FliL is a protein associated with the bacterial flagellar motor, and the target here was a FliL sequence from Alphaproteobacteria. The site was an exposed strand and the loop and helix beside it.

Target sequence: MFSYPAWSLQEDEKAAAVGKPKIEMKPFNLSLLNRGRVEGKLTLYLVLLIEEGGAHEKVRLRLPQIRSDFNSALTVLAKQRFSVSRPVDPDVVKAYLTPYVDYRVGAGVVSVFVKQALIEPA

Starting minibinder, 65 residues: MRLYGIMADEKGRPMHLLMESPEDISKEELLKEFKEILKEMAKEKGYDKVVAVKVDDEEVPLTLE

The predicted pose of the binder on its target:
């Protein structure tokens, strides 16, 4: 019984499948304030997963508007929920941002993922 | 998969790193990237004291080297 003859390495290379189409957004840099003083910063890397087939170009074309909405929403969220003493909760980020992207491209078209969130003290 | 790390500098000031990926990349690759970022933060900014590391809310041991 055999599972992988020598030529199957080429098939494994072909089977190294690309996942769902993704858009990696440029990072967001947010100041973490307490009573008007900067106590730290958050660097946030977001990814938009394209859930609806054929929608990648539609989402890409609207990316400037999505980014503008995300900047506004994240500024509010940073004042309300982020601090240097607490971890970022990615479920909160996703829940807060999803309505904004849904407004631009329609519900169910993308999922928001938090690829990386880095909090550094000032 | 979610990776969460808290590192501290010599003054005890914490940094927090969260990483998350869809299920379509290997956990080993994500952990490798996570360790590389923590190594850079330790070398470049002095956050070389491990406070906590969690994988999907389960605390795990981690060494940088």
């Amino acid at each position: 019984m055999f599972s992988y003859p020598a030529w199957s390495l080429q098939e494994d290379e072909k089977a190294a499948a690309v996942g769902k189409p993704k858009i990696e957004m440029k990072p967001f840099n947010l100041s973490l304030l307490n009573r008007g003083r900067v106590e730290g910063k958050l660097t946030l890397y977001l990814v938009l997963l394209i859930e609806e087939g054929g929608a990648h170009e539609k989402v890409r074309l609207r990316l400037p508007q999505i980014r503008s909405d995300f900047n506004s929403a994240l500024t509010v969220l940073a004042k309300q929920r982020f601090s240097v003493s607490r971890p970022v909760d990615p479920d909160v980020v996703k829940a807060y941002l999803t309505p904004y992207v849904d407004y631009r491209v329609g519900a169910g078209v993308v999922s928001v993922f938090v690829k990386q969130a880095l909090i550094e003290p000032a | 998969m979610r990776l969460y790390g808290i590192m501290a500098d010599e003054k005890g000031r914490p940094m927090h790193l969260l990483m998350e990926s869809p299920e379509d990349i290997s956990k080993e690759e994500l952990l490798k990237e996570f360790k590389e970022i923590l190594k850079e933060m330790a070398k470049e900014k002095g956050y070389d004291k491990v406070v906590a590391v969690k994988v999907d809310d389960e605390e795990v041991p981690l060494t940088l080297e």

The binder's second strand paired with the target's strand, with backbone hydrogen bonds from His16, Leu18 and Glu20 to target Ile119, Ala117 and Lys115, respectively. On the flanks, binder Arg2 and Lys45 formed salt bridges with target Asp91 and Glu120. Every structure, gain, loss and tie described here was computed rather than measured.

Each mutant was built from and compared with the working design, the best up to that point. Residues not labelled as the target's belong to the binder.

## Mutant 1: positions 4 and 47

The predicted binding outcome for Tyr4Met/Tyr47Asp, relative to the starting design, was a loss. Methionine on the first strand still lay against target Pro87, but aspartate in the loop gave up tyrosine's contact with target Pro121. Aromatic rings stack well on proline, so losing either ring could have contributed.

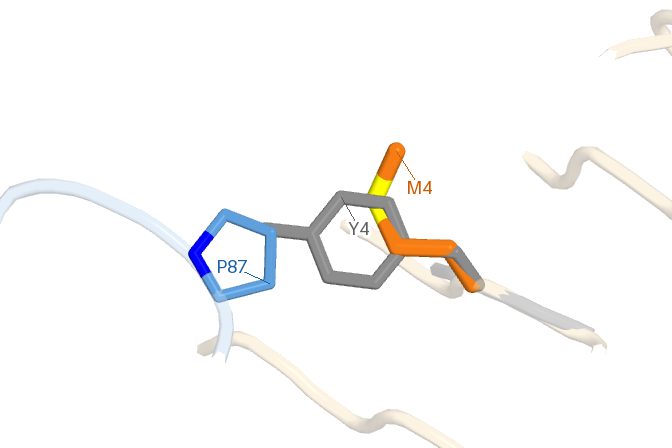
Tyr4Met beside target Pro87, with the old side chain gray, the new one orange and target residues blue. In every panel, a dashed line is a polar contact in that particular model; a bond that most other predictions lack is treated as absent in the text.

## Mutant 2: positions 13 and 22

With Arg13Phe/Pro22Met, the binder was expected to bind far worse. Phe13, like the arginine, only grazed target Pro121. In the loop after the pairing strand, Met22 kept proline's contact with target Phe113 and added target Lys22 and Val47, while Met19 lost target Gln116. Proline's rigidity may have mattered, though the mutations were not separated.

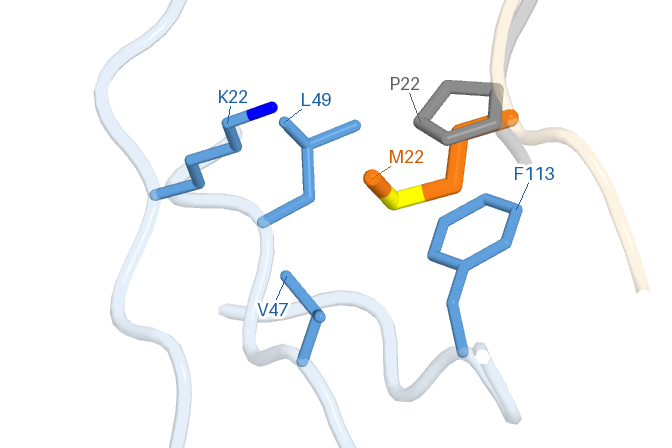
Pro22Met with target Lys22, Val47, Leu49 and Phe113.

## Mutant 3: position 21

As for Ser21Ala, predicted binding was about the same as the working design's. Either small side chain merely brushed target Phe113 from this loop, suggesting that the hydroxyl contributed little. A new contact between Ile25 and target Trp7 brought no evident benefit.

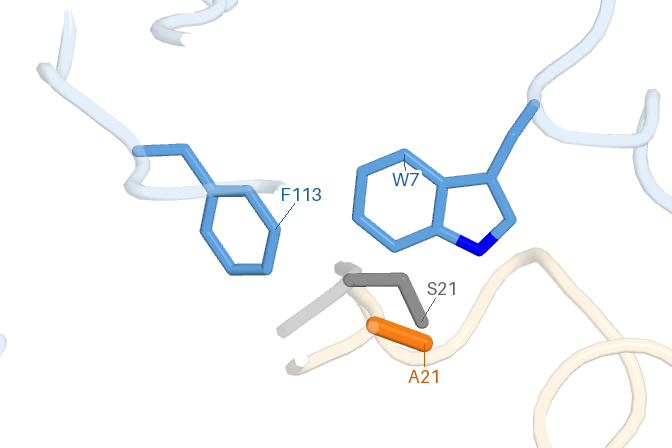
Ser21Ala with target Trp7 and Phe113.

## Mutant 4: position 58

The computed outcome for Glu58Val was a wash. Neither residue made steady contact with the target from this loop, which probably explained why removing a charge mattered so little.

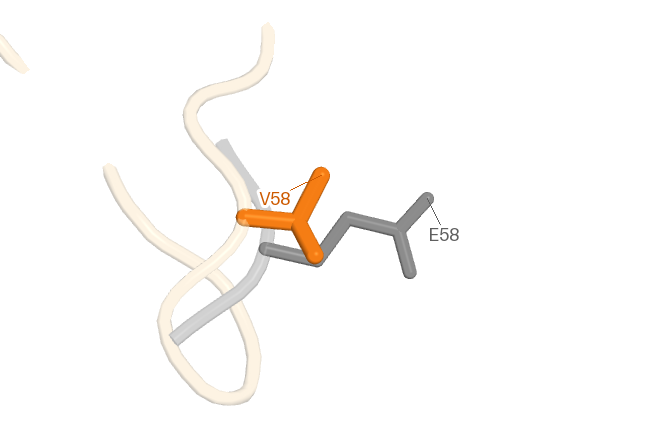
Glu58Val, with no target residue close enough to be drawn.

## Mutant 5: position 4

When Tyr4Arg was made, the binder was predicted to bind better, and this became the working design. Tyrosine had rested against target Pro87, whereas arginine hydrogen-bonded to the backbone of target Val88. Elsewhere, Glu23 gained a salt bridge with target Lys22, while target Lys94 lost both its salt bridge with Glu20 and its unfavorable closeness to Arg2. A long, positive side chain may have suited this region, which included the acidic target residues Asp89 and Asp91.

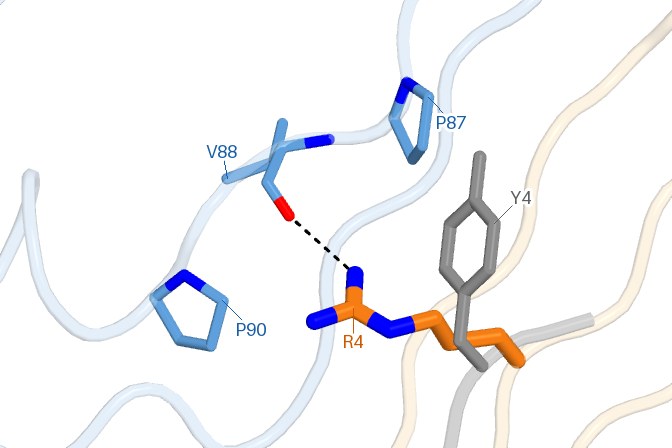
Tyr4Arg with target Pro87, Val88 and Pro90.

## Mutant 6: positions 20 and 37

For Glu20Gly/Ile37Phe, modelled binding was far looser. Glycine kept the backbone bond to target Lys115 but lost the side-chain contact with target Phe113. On the first helix, Phe37 pressed against target Gln116 and Leu118, where isoleucine had only skimmed the glutamine. His16 also lost its hydrogen bond to target Val84. Glycine favors strands poorly and may have loosened the pairing, though its effect was not isolated.

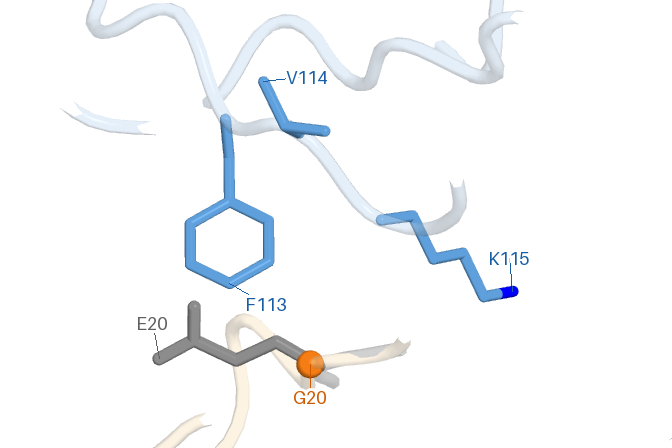
Glu20Gly with target Phe113, Val114 and Lys115.

## Mutant 7: position 22

Against the working design, Pro22Phe was a predicted loss. Proline had nestled against target Val47 and Phe113; phenylalanine kept these and reached target Lys22 and Lys115, while Glu20 slipped off target Phe113. More contact did not help, perhaps because proline's ring had held the loop in a useful shape.

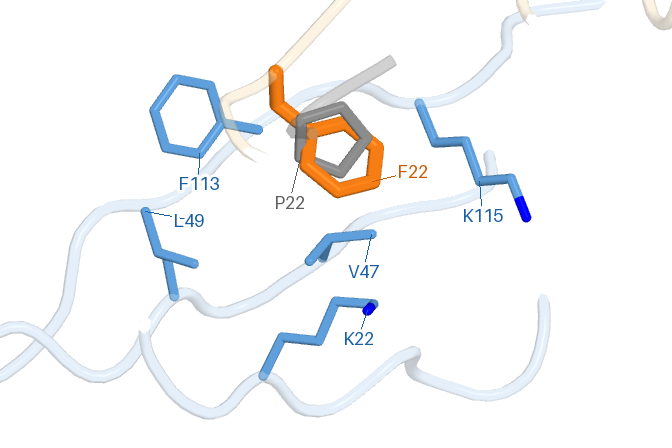
Pro22Phe with target Lys22, Val47, Leu49, Phe113 and Lys115.

## Mutant 8: position 23

With Glu23Asp, the binder was expected to bind about equally well. The shorter loop residue lost some packing against target Lys22 but kept the salt bridge, suggesting that either acid would serve.

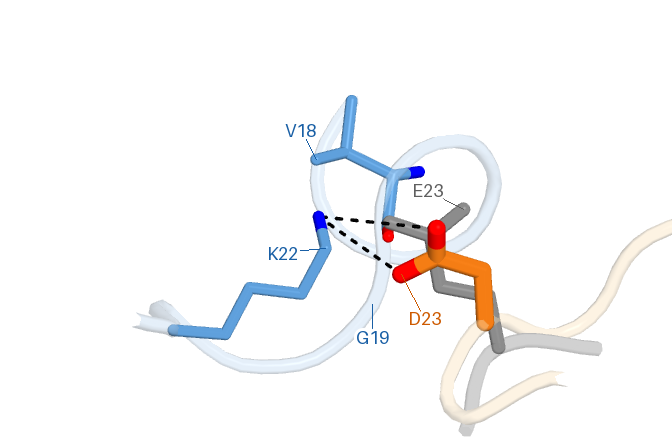
Glu23Asp with target Val18, Gly19 and Lys22.

## Mutant 9: positions 15 and 21

Turning to Met15Tyr/Ser21Asn, predicted binding was much weaker. On the pairing strand, Met15 had lightly touched target Leu118, Ile119 and Pro121. Tyrosine leaned on target Glu120 and Pro121, and Met41 and Tyr47 lost their respective contacts with those residues. Asn21, like serine, hardly met target Phe113. The bulky ring may have displaced its neighbors, although asparagine could have shared the blame.

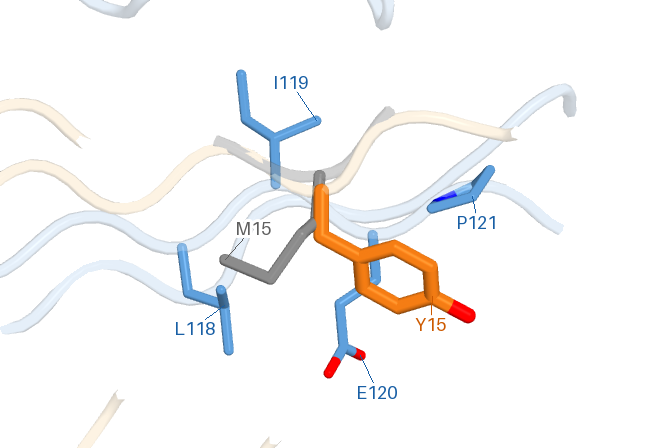
Met15Tyr with target Leu118, Ile119, Glu120 and Pro121.

## Mutant 10: position 37

The predicted result of Ile37Ser was essentially a tie. Serine gave up isoleucine's faint contact with target Gln116, while Met15 settled against target Leu118. This helix position seemed to supply little of the interface.

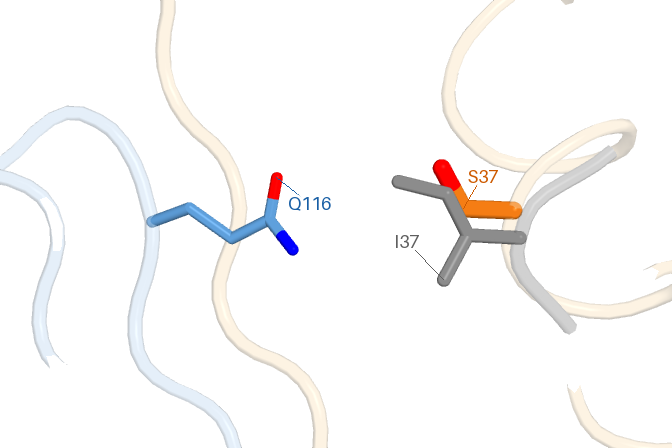
Ile37Ser with target Gln116.

## Mutant 11: positions 15 and 37

Once Met15Glu/Ile37Val was introduced, the binder was expected to bind far worse. Glu15 put a negative charge beside target Glu120, which Met41 no longer contacted, and His16 lost its hydrogen bond to target Val84 and its packing with target Ile119. Val37 lay against target Gln116. Since position 37 had tolerated serine, replacing methionine with a repelling acid was the likelier cause.

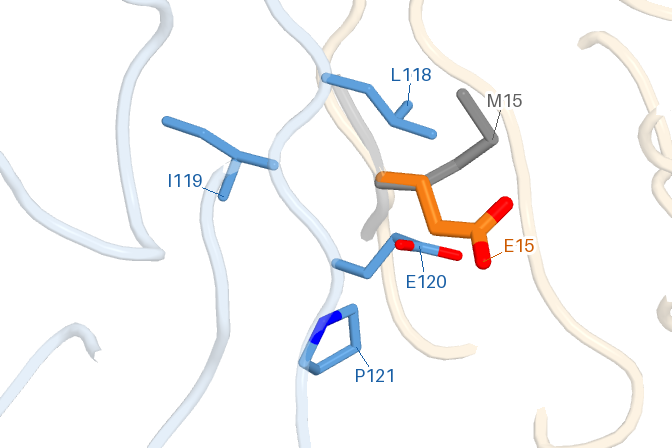
Met15Glu with target Leu118, Ile119, Glu120 and Pro121.

## Mutant 12: position 37

In the case of Ile37Tyr, modelled binding matched the working design's closely. Tyrosine turned a glancing contact with target Gln116 into close packing and a hydrogen bond, without evident benefit. A surface hydrogen bond competes with water and often adds little.

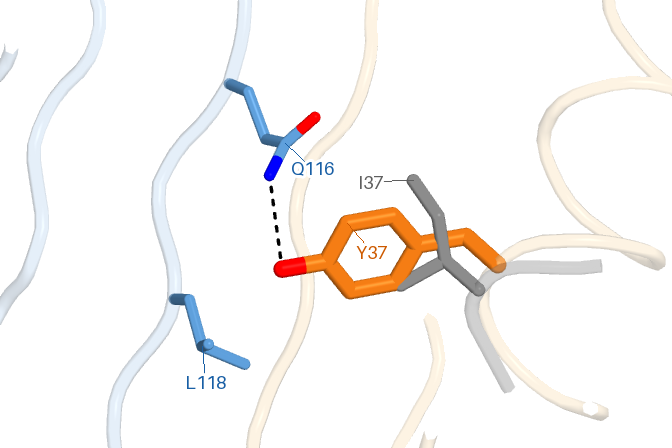
Ile37Tyr with target Gln116 and Leu118.

## Mutant 13: positions 17 and 20

The computed outcome for Leu17Val/Glu20Arg was a wash. Valine retained target Leu118 but lost target Gln116. Arg20 preserved the contacts with target Phe113 and Lys115, reached target Pro90 and hydrogen-bonded to the backbone of target Val114, while His16 lost its bond to target Val84. Position 20 apparently accepted either charge, though opposing effects may have cancelled.

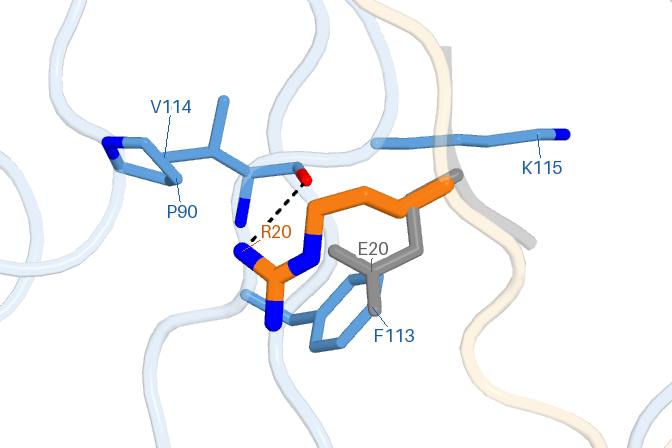
Glu20Arg with target Pro90, Phe113, Val114 and Lys115.

## Mutant 14: positions 2 and 15

With Arg2Tyr/Met15Gln, the binder was predicted to bind far worse. The complex could not be modelled reliably, so the new contacts were unknown. Tyrosine could not have replaced Arg2's salt bridge with target Asp91, and glutamine brought a polar group near target Leu118. Either might have been costly.

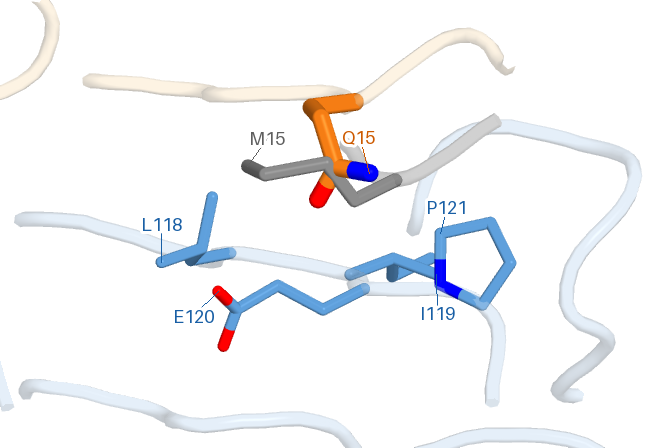
Met15Gln with target Leu118, Ile119, Glu120 and Pro121, in an uncertain pose.

## Mutant 15: position 4

As for Arg4Lys, expected binding was about unchanged. Lysine lost the hydrogen bond to target Val88 and made no steady contact. That bond was therefore probably dispensable, and the shared positive charge offered a better explanation for arginine's earlier gain.

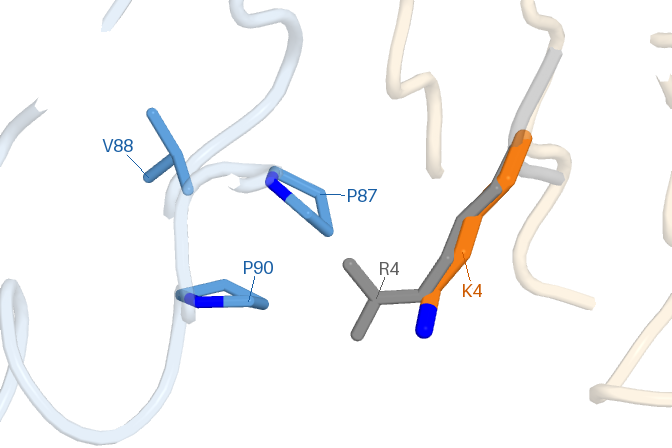
Arg4Lys with target Pro87, Val88 and Pro90.

## Mutant 16: positions 17 and 22

The predicted outcome for Leu17Arg/Pro22Gln was a large loss. No trustworthy arrangement of the complex emerged, leaving the cause uncertain. Leu17 had lain against target Gln116 and Leu118, and Pro22 against target Val47 and Phe113, so both mutations put polar groups into largely nonpolar contacts.

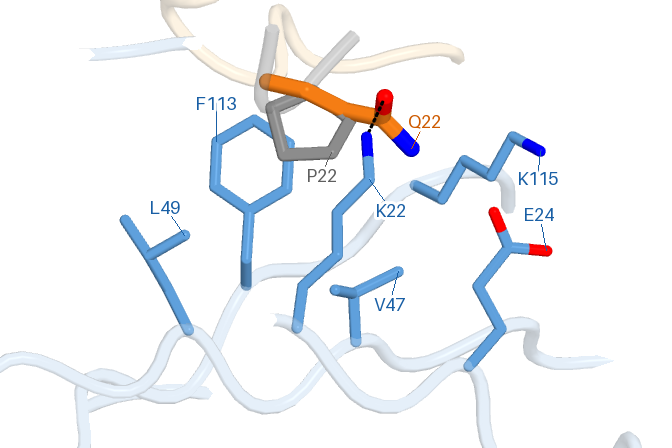
Pro22Gln with target Lys22, Val47, Phe113 and Lys115, in an uncertain pose.

## Mutant 17: positions 15 and 16

When Met15Val/His16Ile was made, the binder was expected to bind worse. Val15 touched the target's strand only lightly, as methionine had. Ile16 kept the backbone pairing with target Ile119 and lay along target Ser85, Arg86 and Pro87, but its nonpolar side chain could not hydrogen-bond to target Val84. Arg4's hydrogen bond, Glu23's salt bridge and Met41's contact with target Glu120 also disappeared. Neither mutation could be singled out.

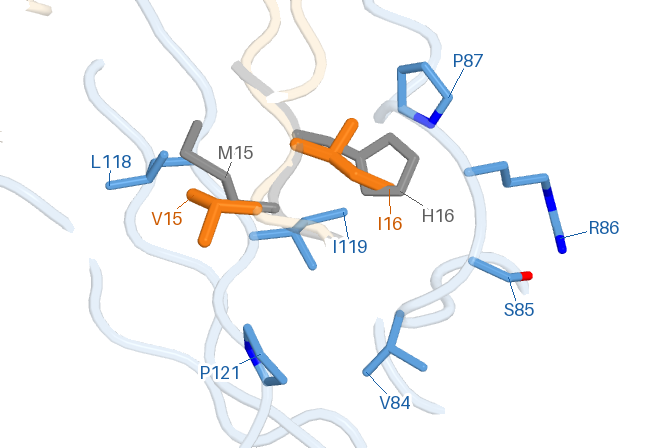
Met15Val/His16Ile with target Val84 through Pro87, Leu118, Ile119 and Pro121.

## Mutant 18: positions 14 and 18

For Pro14Lys/Leu18Phe, predicted binding was tighter, and both mutations were kept. Lys14, like proline, only brushed target Pro121. Phe18 retained leucine's backbone pairing and its contacts with target Pro90 and Ala117, and extended to target Val114. Pro22 gained target Lys115, while Arg2 lost target Pro90. The larger ring may have filled this nonpolar patch better, but removing a proline from the strand could also have helped.

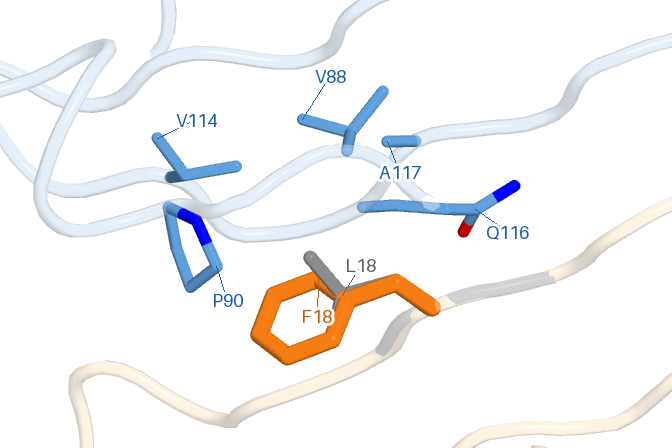
Leu18Phe with target Val88, Pro90, Val114, Gln116 and Ala117.

## The resulting design

The best design overall carried Tyr4Arg/Pro14Lys/Leu18Phe. It was predicted to bind far better than the start, with a confidently modelled interface.

Final sequence: MRLRGIMADEKGRKMHLFMESPEDISKEELLKEFKEILKEMAKEKGYDKVVAVKVDDEEVPLTLE

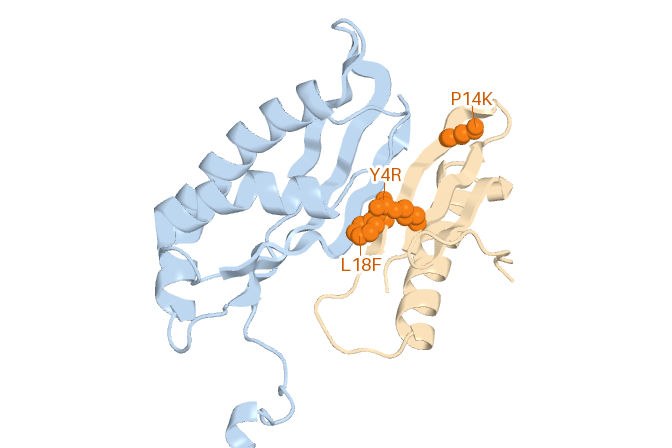
The final complex, with the target pale blue, the binder pale orange and the side chains that differ from the start as orange spheres.

The predictions favored a binder that paired with the target's strand through positions 16, 18 and 20. Around that backbone, they favored phenylalanine at 18 against target Pro90, Val114 and Ala117 (tested only with Lys14), a nonpolar residue at 17 against target Leu118, and a long side chain at 20 against target Phe113. Position 4 did best with a positive charge, and proline remained the preferred residue at 22. The best design also retained His16, Tyr47 against target Pro121, and the charged residues Arg2, Glu23 and Lys45 opposite target Asp91, Lys22 and Glu120.

Positions 21, 37 and 58 tolerated single mutations but offered no gain. The predictions argued against replacing Pro22 or Met15, placing an acid beside target Glu120, and using glycine at 20 or arginine at 17, although only the Pro22 warning rested on a mutation tested alone.